# Designing a minibinder against Bacteroides lactoylglutathione lyase

The starting design is a helical minibinder of 84 residues, modelled against lactoylglutathione lyase from Bacteroides. Every structure and outcome described here comes from computational prediction, not experiment.

Target: MLENARFHHIGFAVNDIEKVKPEYVAGGYVVSETVIEPIQKVYVAYACREGFPTVELLQPLDETSPIVKILAKNGPTPYHICYAVDDIDEAMQELRARKFMPLAKPIPGHGLDDALMVFMFKKNVGLVQLAQIKE

Starting design: DDEDLFDLLERFIERMASYVRSPDAEPKALKKFFKELKAEYKEMYRNSDADPEVKEEAEEMLEDFEEYLEDTYIDDEDLEEERR

A model of the two together, with the target as the first chain:
């Protein structure tokens, strides 16, 4: 699956990013400024540490956020993996051939310098996120 | 052909997802909306030349996405009330 994909981040839903940031900083992570993703209805911040998976912290923007129900049922929890790809349309076609389907058209992710992002879903696998990031 | 059927499936999934993300969507109306969309999709795929097994798979995938969207956006209490 996805021949040229690279791991990008684990999406981690939380109730309050600002309360969580100090714990990551204490763990040796550098945590970005919190930004708004209005289309996805979340706040995001990226926690990075050399040799460790990047963690995307997500907080609901409001009661219409897709992560409200997940947080209510589970508390803070990881809920997706994002892969960086060179060409998002090609990556989407590879996943469609494996019976993943997009939940929407790709949109720019403000926390990733407006890189195009999309969620792909397949039953029993769950969510896979793609971000168009050339390396 | 089979690719045309999955292109159509993608459009219906997007319509379902767009509706559930609407701030004005009512939980009780979601099941009705989904039933109407599934009926519309089934009518359109009847004219497809795709194999019957591919058509069945596409319908199952649409149902799987409906379940995902309900689990993500609809309270369990509203789902139980709808079933009664």
């Amino acid at each position: 699956m996805l021949e040229n994909a690279r791991f990008h981040h684990i999406g981690f839903a939380v109730n309050d990013i600002e309360k969580v940031k100090p714990e990551y900083v204490a763990g040796g992570y550098v945590v970005s400024e919190t930004v708004i993703e209005p289309i996805q209805k979340v706040y995001v911040a990226y926690a990075c540490r050399e040799g460790f998976p990047t963690v995307e912290l997500l907080q609901p923007l409001d009661e219409t956020s897709p992560i409200v129900k997940i947080l209510a049922k589970n508390g803070p929890t990881p809920y997706h993996i994002c892969y960086a790809v060179d060409d998002i349309d090609e990556a989407m076609q590879e996943l469609r051939a494996r019976k993943f389907m997009p939940l929407a058209k790709p949109i720019p992710g403000h926390g990733l310098d407006d890189a195009l992002m999309v969620f792909m879903f397949k039953k029993n696998v769950g969510l896979v996120q793609l971000a168009q990031i050339k390396e | 052909d089979d690719e045309d059927l999955f292109d159509l499936l993608e459009r219906f999934i997007e319509r379902m997802a767009s509706y559930v993300r609407s701030p004005d969507a009512e939980p009780k109306a979601l099941k009705k909306f989904f039933k109407e969309l599934k009926a519309e999709y089934k009518e359109m795929y009847r004219n497809s030349d795709a194999d019957p097994e591919v058509k069945e798979e596409a319908e199952e995938m649409l149902e799987d996405f409906e379940e995902y969207l309900e689990d993500t956006y609809i309270d369990d209490e509203d789902l139980e009330e709808e079933r009664r």

The binder rests mainly on helices 1 and 3. Its L9, I13, M61, F65 and Y68 cover a nonpolar patch formed by target M101, L103, F121 and L127, while its T72 and Y73 lie against target P66. Acidic binder residues pair with target R96, K123 and K69. Each variant is made from the running best, initially this design, and compared with it.

## Variant 1

What does E70D/D71Y do near the end of helix 3?

Prediction: It scores far below the running best. Both original residues hydrogen-bond through their backbones to target K69, and the variant has no reliable placement on the target. A shorter acid beside a bulky ring may disturb that backbone geometry.

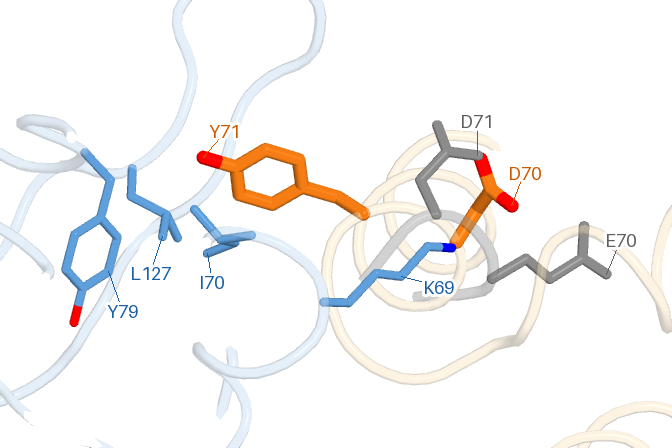
Binder edits E70D/D71Y near target K69, I70, Y79 and L127, with old side chains gray, new ones orange and target residues blue. Each close-up shows one of several predicted models, with close polar atoms joined by dashes; some don't hold up in repeat predictions, and the text doesn't count them.

## Variant 2

How does F65E/D71E/I74D/D76Y fare?

Prediction: It falls far below the running best and cannot be docked with confidence. Binder F65 originally covers target M101, L103 and F121, where burying a charge is probably costly. The other edits all change partners of target K69, so the blame may be shared.

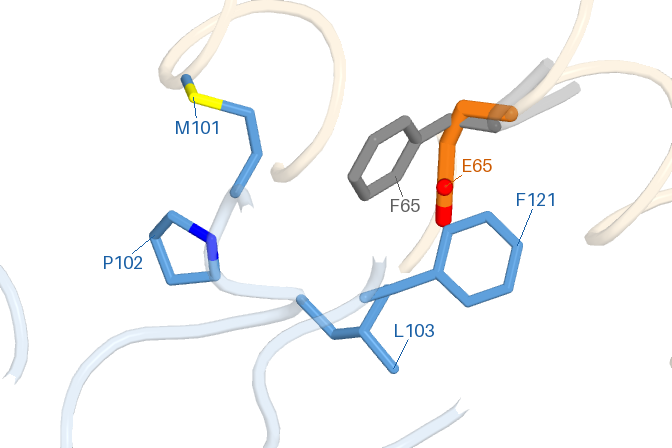
F65E near target M101, L103 and F121, with the variant laid onto the earlier pose.

## Variant 3

What follows from E10D/A17N/F33A/D76E?

Prediction: The variant scores level with the running best. Binder D10 keeps the salt bridge to target R96 but no longer reaches M101 or P102. Binder N17 hydrogen-bonds to the backbone of target L103, which alanine only grazed. The bridges from binder positions 7 and 76 disappear, and position 33 stays off the interface. Gains and losses may cancel.

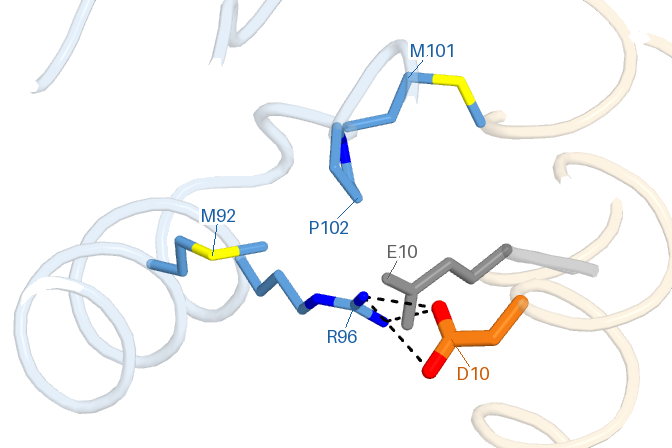
E10D beside target R96, M101 and P102.

## Variant 4

Where does E57D/D76P land?

Prediction: It scores below the running best. In helix 3, D57 turns a simple contact with target K99 into a salt bridge, while P76 in helix 4 gives up the bridge to target K69. Glutamate at 76 also lost that bridge with no overall drop, so proline's backbone constraint is a likelier cause.

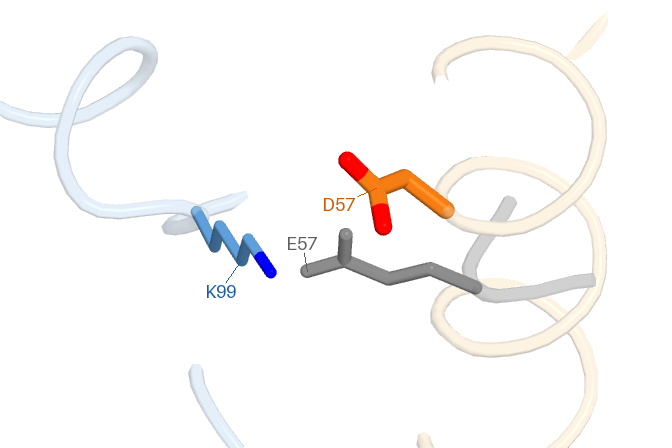
E57D beside target K99.

## Variant 5

What comes of L9Y/E14D in helix 1?

Prediction: The result is about even with the running best. Binder Y9 extends leucine's contact with target M101 to P102 and hydrogen-bonds to the P102 backbone. Binder D14 adds a salt bridge to the existing contact with target K105. However, binder D7 and E10 both lose their bridges to target R96, which may offset the gains.

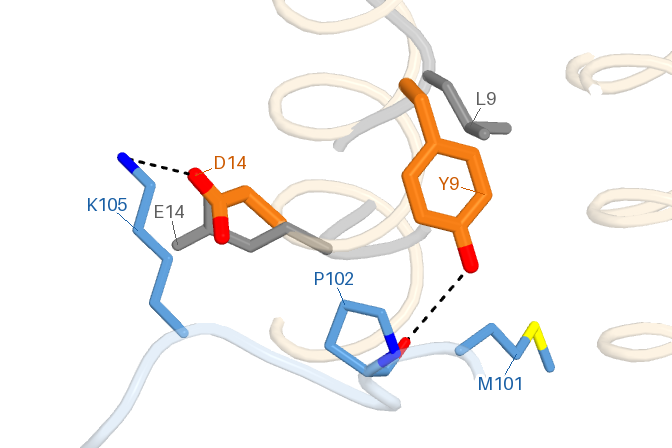
L9Y/E14D near target M101, P102 and K105, with the old binder laid onto the new pose.

## Variant 6

How does F6Y/E10D/P23E/F65V compare?

Prediction: It roughly ties the running best. Binder Y6 loses phenylalanine's faint contacts, D10 retains only the bridge to target R96, and loop position 23 remains uninvolved. The smaller V65 touches just target M101, while binder I13 picks up target L103, perhaps compensating. A nonaromatic residue at 65 is therefore tolerated in this combination.

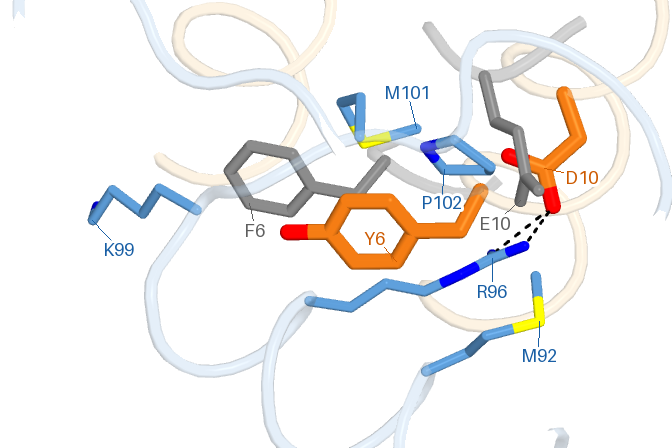
F6Y/E10D near target R96, K99, M101 and P102.

## Variant 7

What is the effect of Y68A/D76E?

Prediction: The variant scores far below the running best, with no dependable binding pose. Binder Y68 spans target L103, F121 and L127, a surface alanine cannot cover. D76E alters a partner of target K69 but was tolerated in variant 3, so the missing ring is the likelier cause.

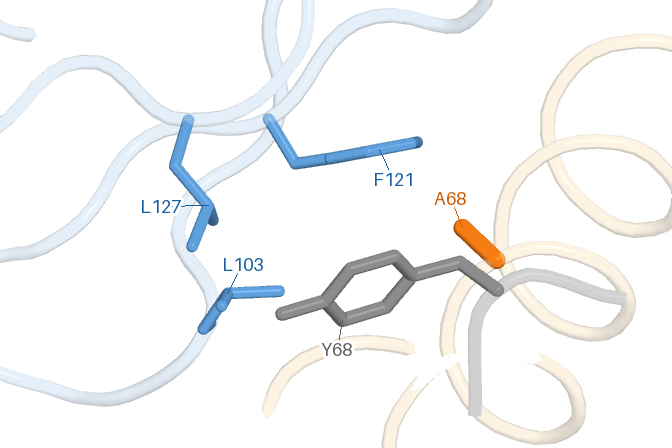
Y68A beside target L103, F121 and L127.

## Variant 8

What happens with F6Y/E14I?

Prediction: It scores above the running best and replaces it. Where phenylalanine made only glancing contact, binder Y6 now rests against target K99 and M101. Position 14 moves from target K105 to A104, whose methyl group suits isoleucine, and binder E3 gains a salt bridge to target R96. Added nonpolar contact plausibly helps, though neither edit is tested alone. Both carry forward.

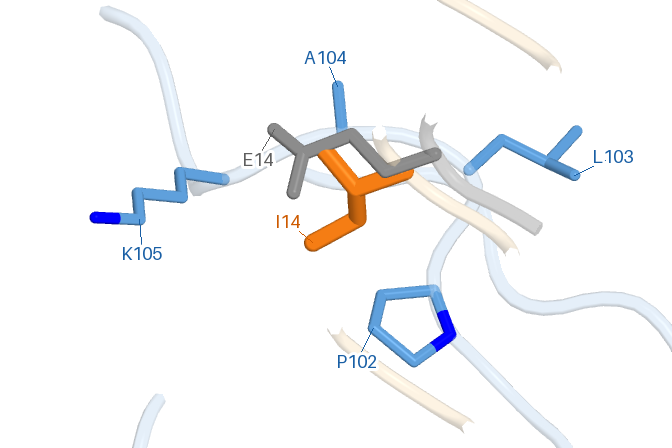
E14I near target L103, A104 and K105.

## Variant 9

How does D7Q/I13V/R21L/Y68L turn out?

Prediction: Far below the running best, and its position on the target is uncertain. The edits remove the charge paired with target R96, shorten a side chain on target M101, replace an arginine at the edge of the interface and remove the ring at binder position 68. That last change echoes variant 7, but no single cause is isolated.

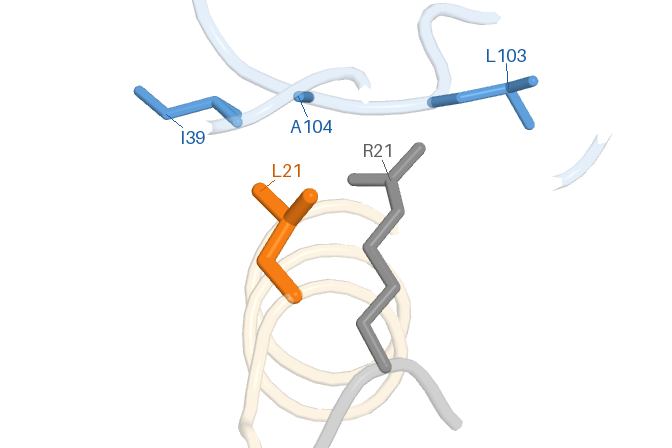
R21L near target I39, L103 and A104, with the variant laid onto the earlier pose.

## Variant 10

What does E57R/T72N do in helix 3?

Prediction: It scores far below the running best. Binder E57 forms a salt bridge with target K99 in the running best; R57 brings a like charge and loses contact. Binder N72 only brushes target P66, K69 and I70, whereas threonine sat against P66. Both charge repulsion and the loss of threonine's methyl group could contribute.

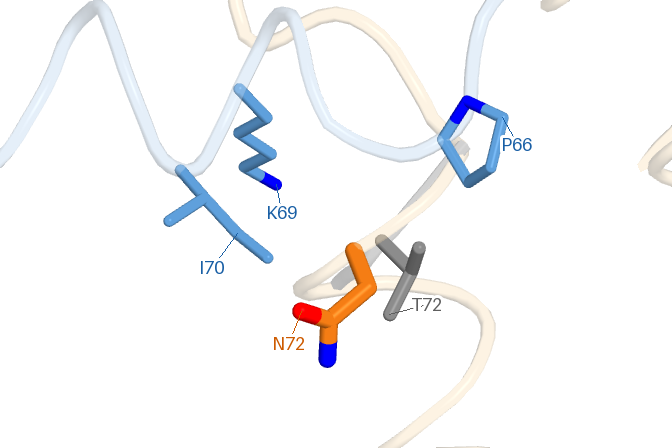
T72N near target P66, K69 and I70.

## Variant 11

Where does D7Y/L9Y/E67R/Y73L stand?

Prediction: It drops far below the running best, and no convincing complex emerges. Binder D7 and E67 had paired with target R96 and K123, and R67 would put a positive charge by that lysine. The ring against target P66 also goes. L9Y, near target M101, was tolerated in variant 5, making the other edits stronger suspects.

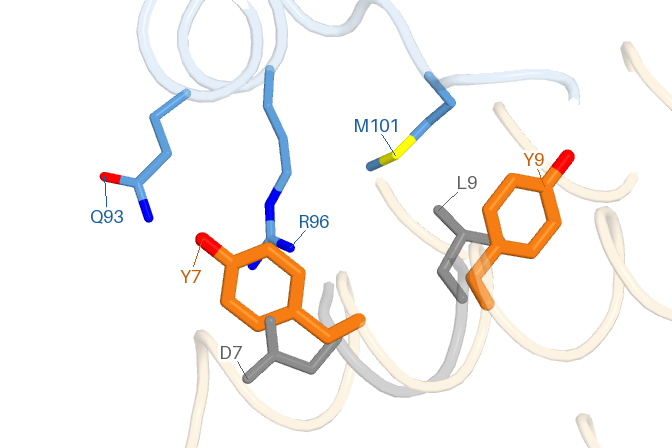
D7Y/L9Y near target Q93, R96 and M101, with the variant laid onto the earlier pose.

## Variant 12

What results from E3A/Y73E?

Prediction: The score is far below the running best, without a trustworthy pose. Binder E3 had held target R96 through a salt bridge and a backbone hydrogen bond, and Y73 had lain against target P66. Alanine cannot form the bridge, and glutamate is a poor substitute for an aromatic face against proline. Either loss may matter.

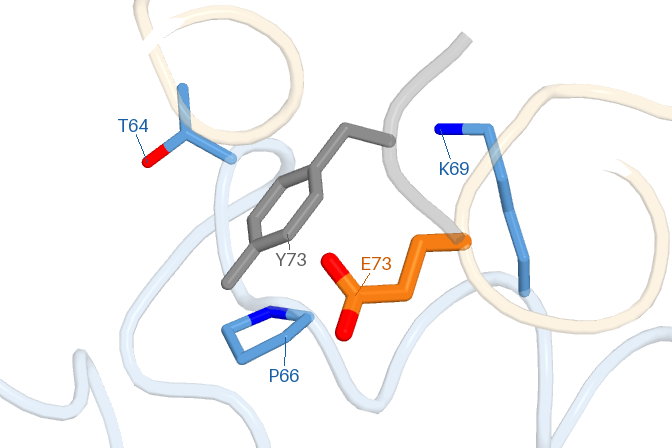
Y73E near target T64, P66 and K69.

## Variant 13

How does A17N/E57D perform?

Prediction: This pair scores above the running best and is carried forward. Unlike alanine, binder N17 fits against target L103 and hydrogen-bonds to its backbone. Binder D57 preserves the bridge to target K99, and R21 gains a hydrogen bond to the backbone of target I39. The new bonds offer a plausible explanation, although each edit appeared earlier, with other companions, without an overall gain.

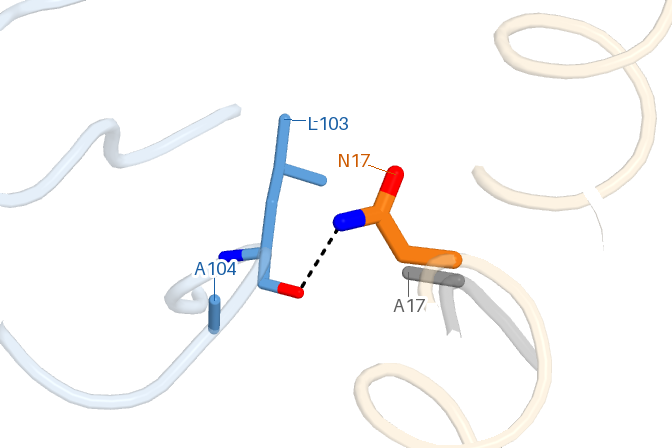
A17N beside target L103 and A104.

## Variant 14

What happens with Y6S/I13Y/D57Y/F65M?

Prediction: The variant scores far below the running best and finds no well-defined pose. Binder positions 6, 13 and 65 all touched target M101, and they now become smaller, bulkier and more flexible, respectively. D57Y also removes the charge facing target K99. Reshaping so much of one patch probably spoils the fit.

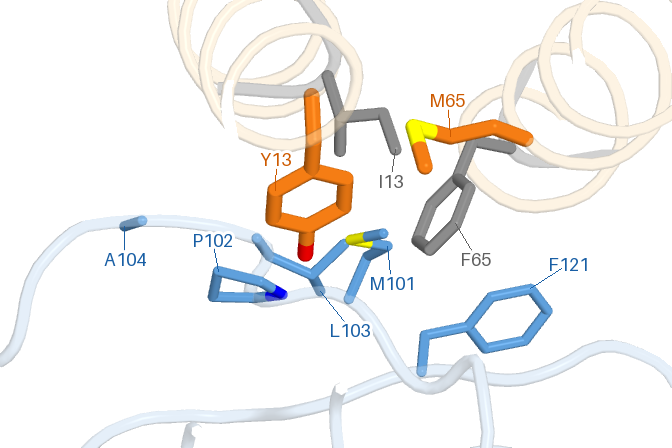
I13Y/F65M near target M101, L103 and F121, with the variant laid onto the earlier pose.

## Variant 15

What does R21L/I74L bring?

Prediction: It comes in below the running best. At the end of helix 1, L21 keeps the backbone hydrogen bond to target K41 and trades arginine's bond to target I39 for contact with P66. The backbone of binder loop residue 74 switches from target K69 to K73, and binder Y68 loses target L103. These shifts suggest a less favorable seating.

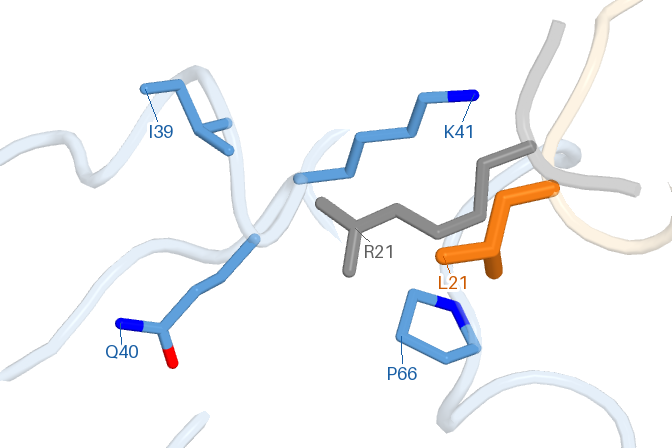
R21L near target I39, K41 and P66.

## Variant 16

How does R11E/R21L/E66Q/L69I fare?

Prediction: It scores above the running best, and all four edits carry forward. Binder L21 again gives up target I39, but now nestles against both K41 and P66. Binder I13 gains target L103, and the backbones of binder S22 and E70 bond to target K41 and K69. Binder E3 and D7 lose bonds to target R96, and Y6 comes away from M101.

Binder positions 11, 66 and 69 make no lasting contact before or after, so contacts do not explain their contribution. R21L also appeared in variant 15, which casts suspicion on I74L there without showing that leucine at 21 earns the gain here.

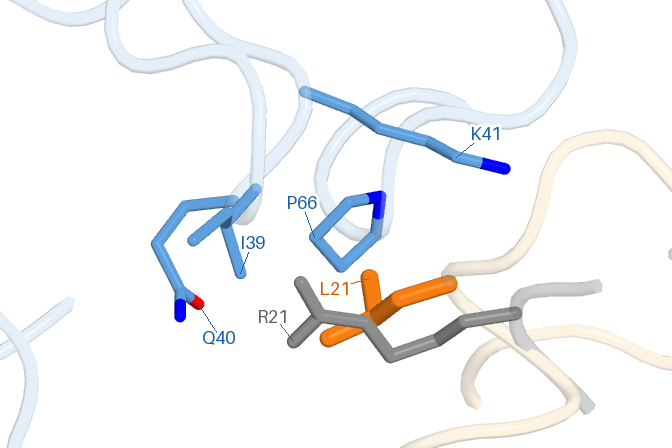
R21L among target I39, Q40, K41 and P66.

## Variant 17

What is the outcome of D24G/F33E?

Prediction: The score is essentially unchanged, and the running best stays. Neither binder position, 24 in a loop or 33 in helix 2, engages the target before or after. That probably explains why such large chemical changes pass unnoticed.

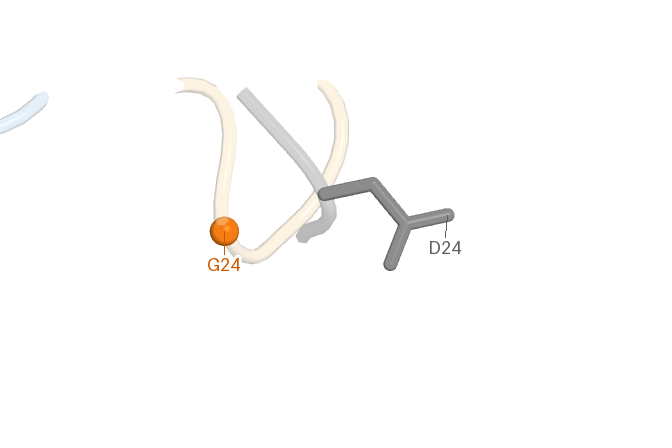
D24G, with no target residue close enough to be drawn.

## Variant 18

How does Y73F/R84Q compare?

Prediction: It scores on a par with the running best, which is retained. Binder F73 lies against target P66 as tyrosine did, and terminal position 84 remains outside the interface. The hydroxyl at 73 appears dispensable. Together with variants 11 and 12, this suggests the ring is what counts.

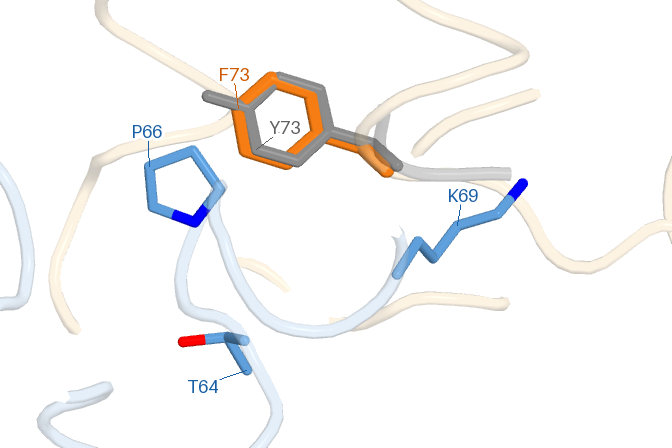
Y73F near target T64, P66 and K69.

## Variant 19

What follows from F65I/I74Y?

Prediction: It scores far below the running best. Binder I65 touches target L103 and F121, where phenylalanine touched M101 and L103, and Y74 keeps the backbone bond to target K69. Binder E3 and D7 regain target R96, but binder L21 loses target P66, and the backbone bonds from binder S22 and E70 vanish. The binder may have shifted toward R96 at the expense of its other end. Since valine was tolerated at 65, losing the ring is not a sufficient explanation.

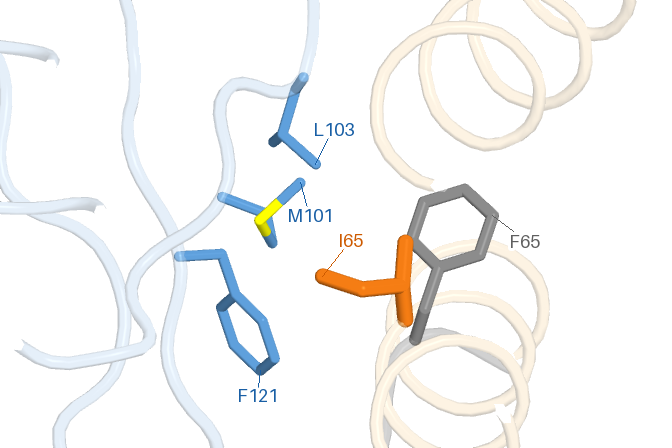
F65I beside target M101, L103 and F121.

## The final design

The overall best is variant 16, carrying F6Y/R11E/E14I/A17N/R21L/E57D/E66Q/L69I. It scores far above the starting design, and its interface is predicted with confidence.

Final design: DDEDLYDLLEEFIIRMNSYVLSPDAEPKALKKFFKELKAEYKEMYRNSDADPEVKEDAEEMLEDFQEYIEDTYIDDEDLEEERR

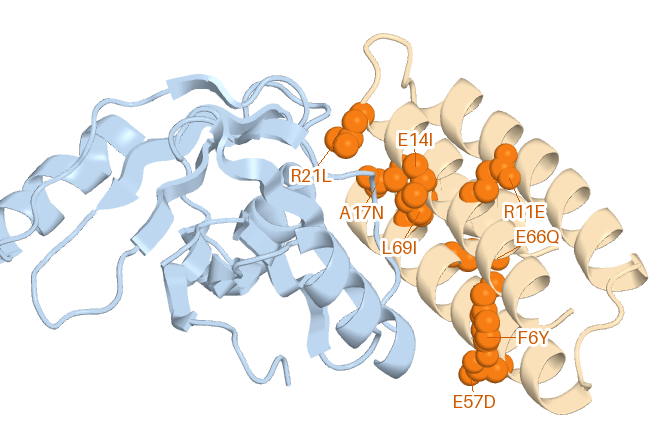
The whole final complex, with the target pale blue, the binder pale orange and side chains that differ from the start as orange spheres.

## What this target wants

The predictions favor nonpolar cover over target M101, L103 and F121, supplied by binder I13, M61, F65 and Y68. Both variants lacking the ring at 68 score far lower, while position 65 tolerates valine in one setting. Beside this patch, the favored design has binder I14 against target A104, N17 bonding to the backbone of target L103, and Y6 hydrogen-bonding to target K99.

Around target P66, the models favor an aromatic residue at binder position 73, threonine at 72 and, in the final combination, leucine at 21. Backbone hydrogen bonds run from binder residues 21 and 22 to target K41, and from 70, 71 and 74 to target K69. Every variant that replaces binder I74 scores lower, so it seems worth keeping.

The positively charged rim is predicted to suit acids: binder position 10 for target R96, 57 for K99, and 64 and 67 for K123. Extra bridges to R96 do not guarantee a higher score. The predictions argue against arginine facing those lysines, charge in the nonpolar patch or at binder position 73, and proline at 76. Because the edits always came in groups, these preferences for individual positions remain inferences.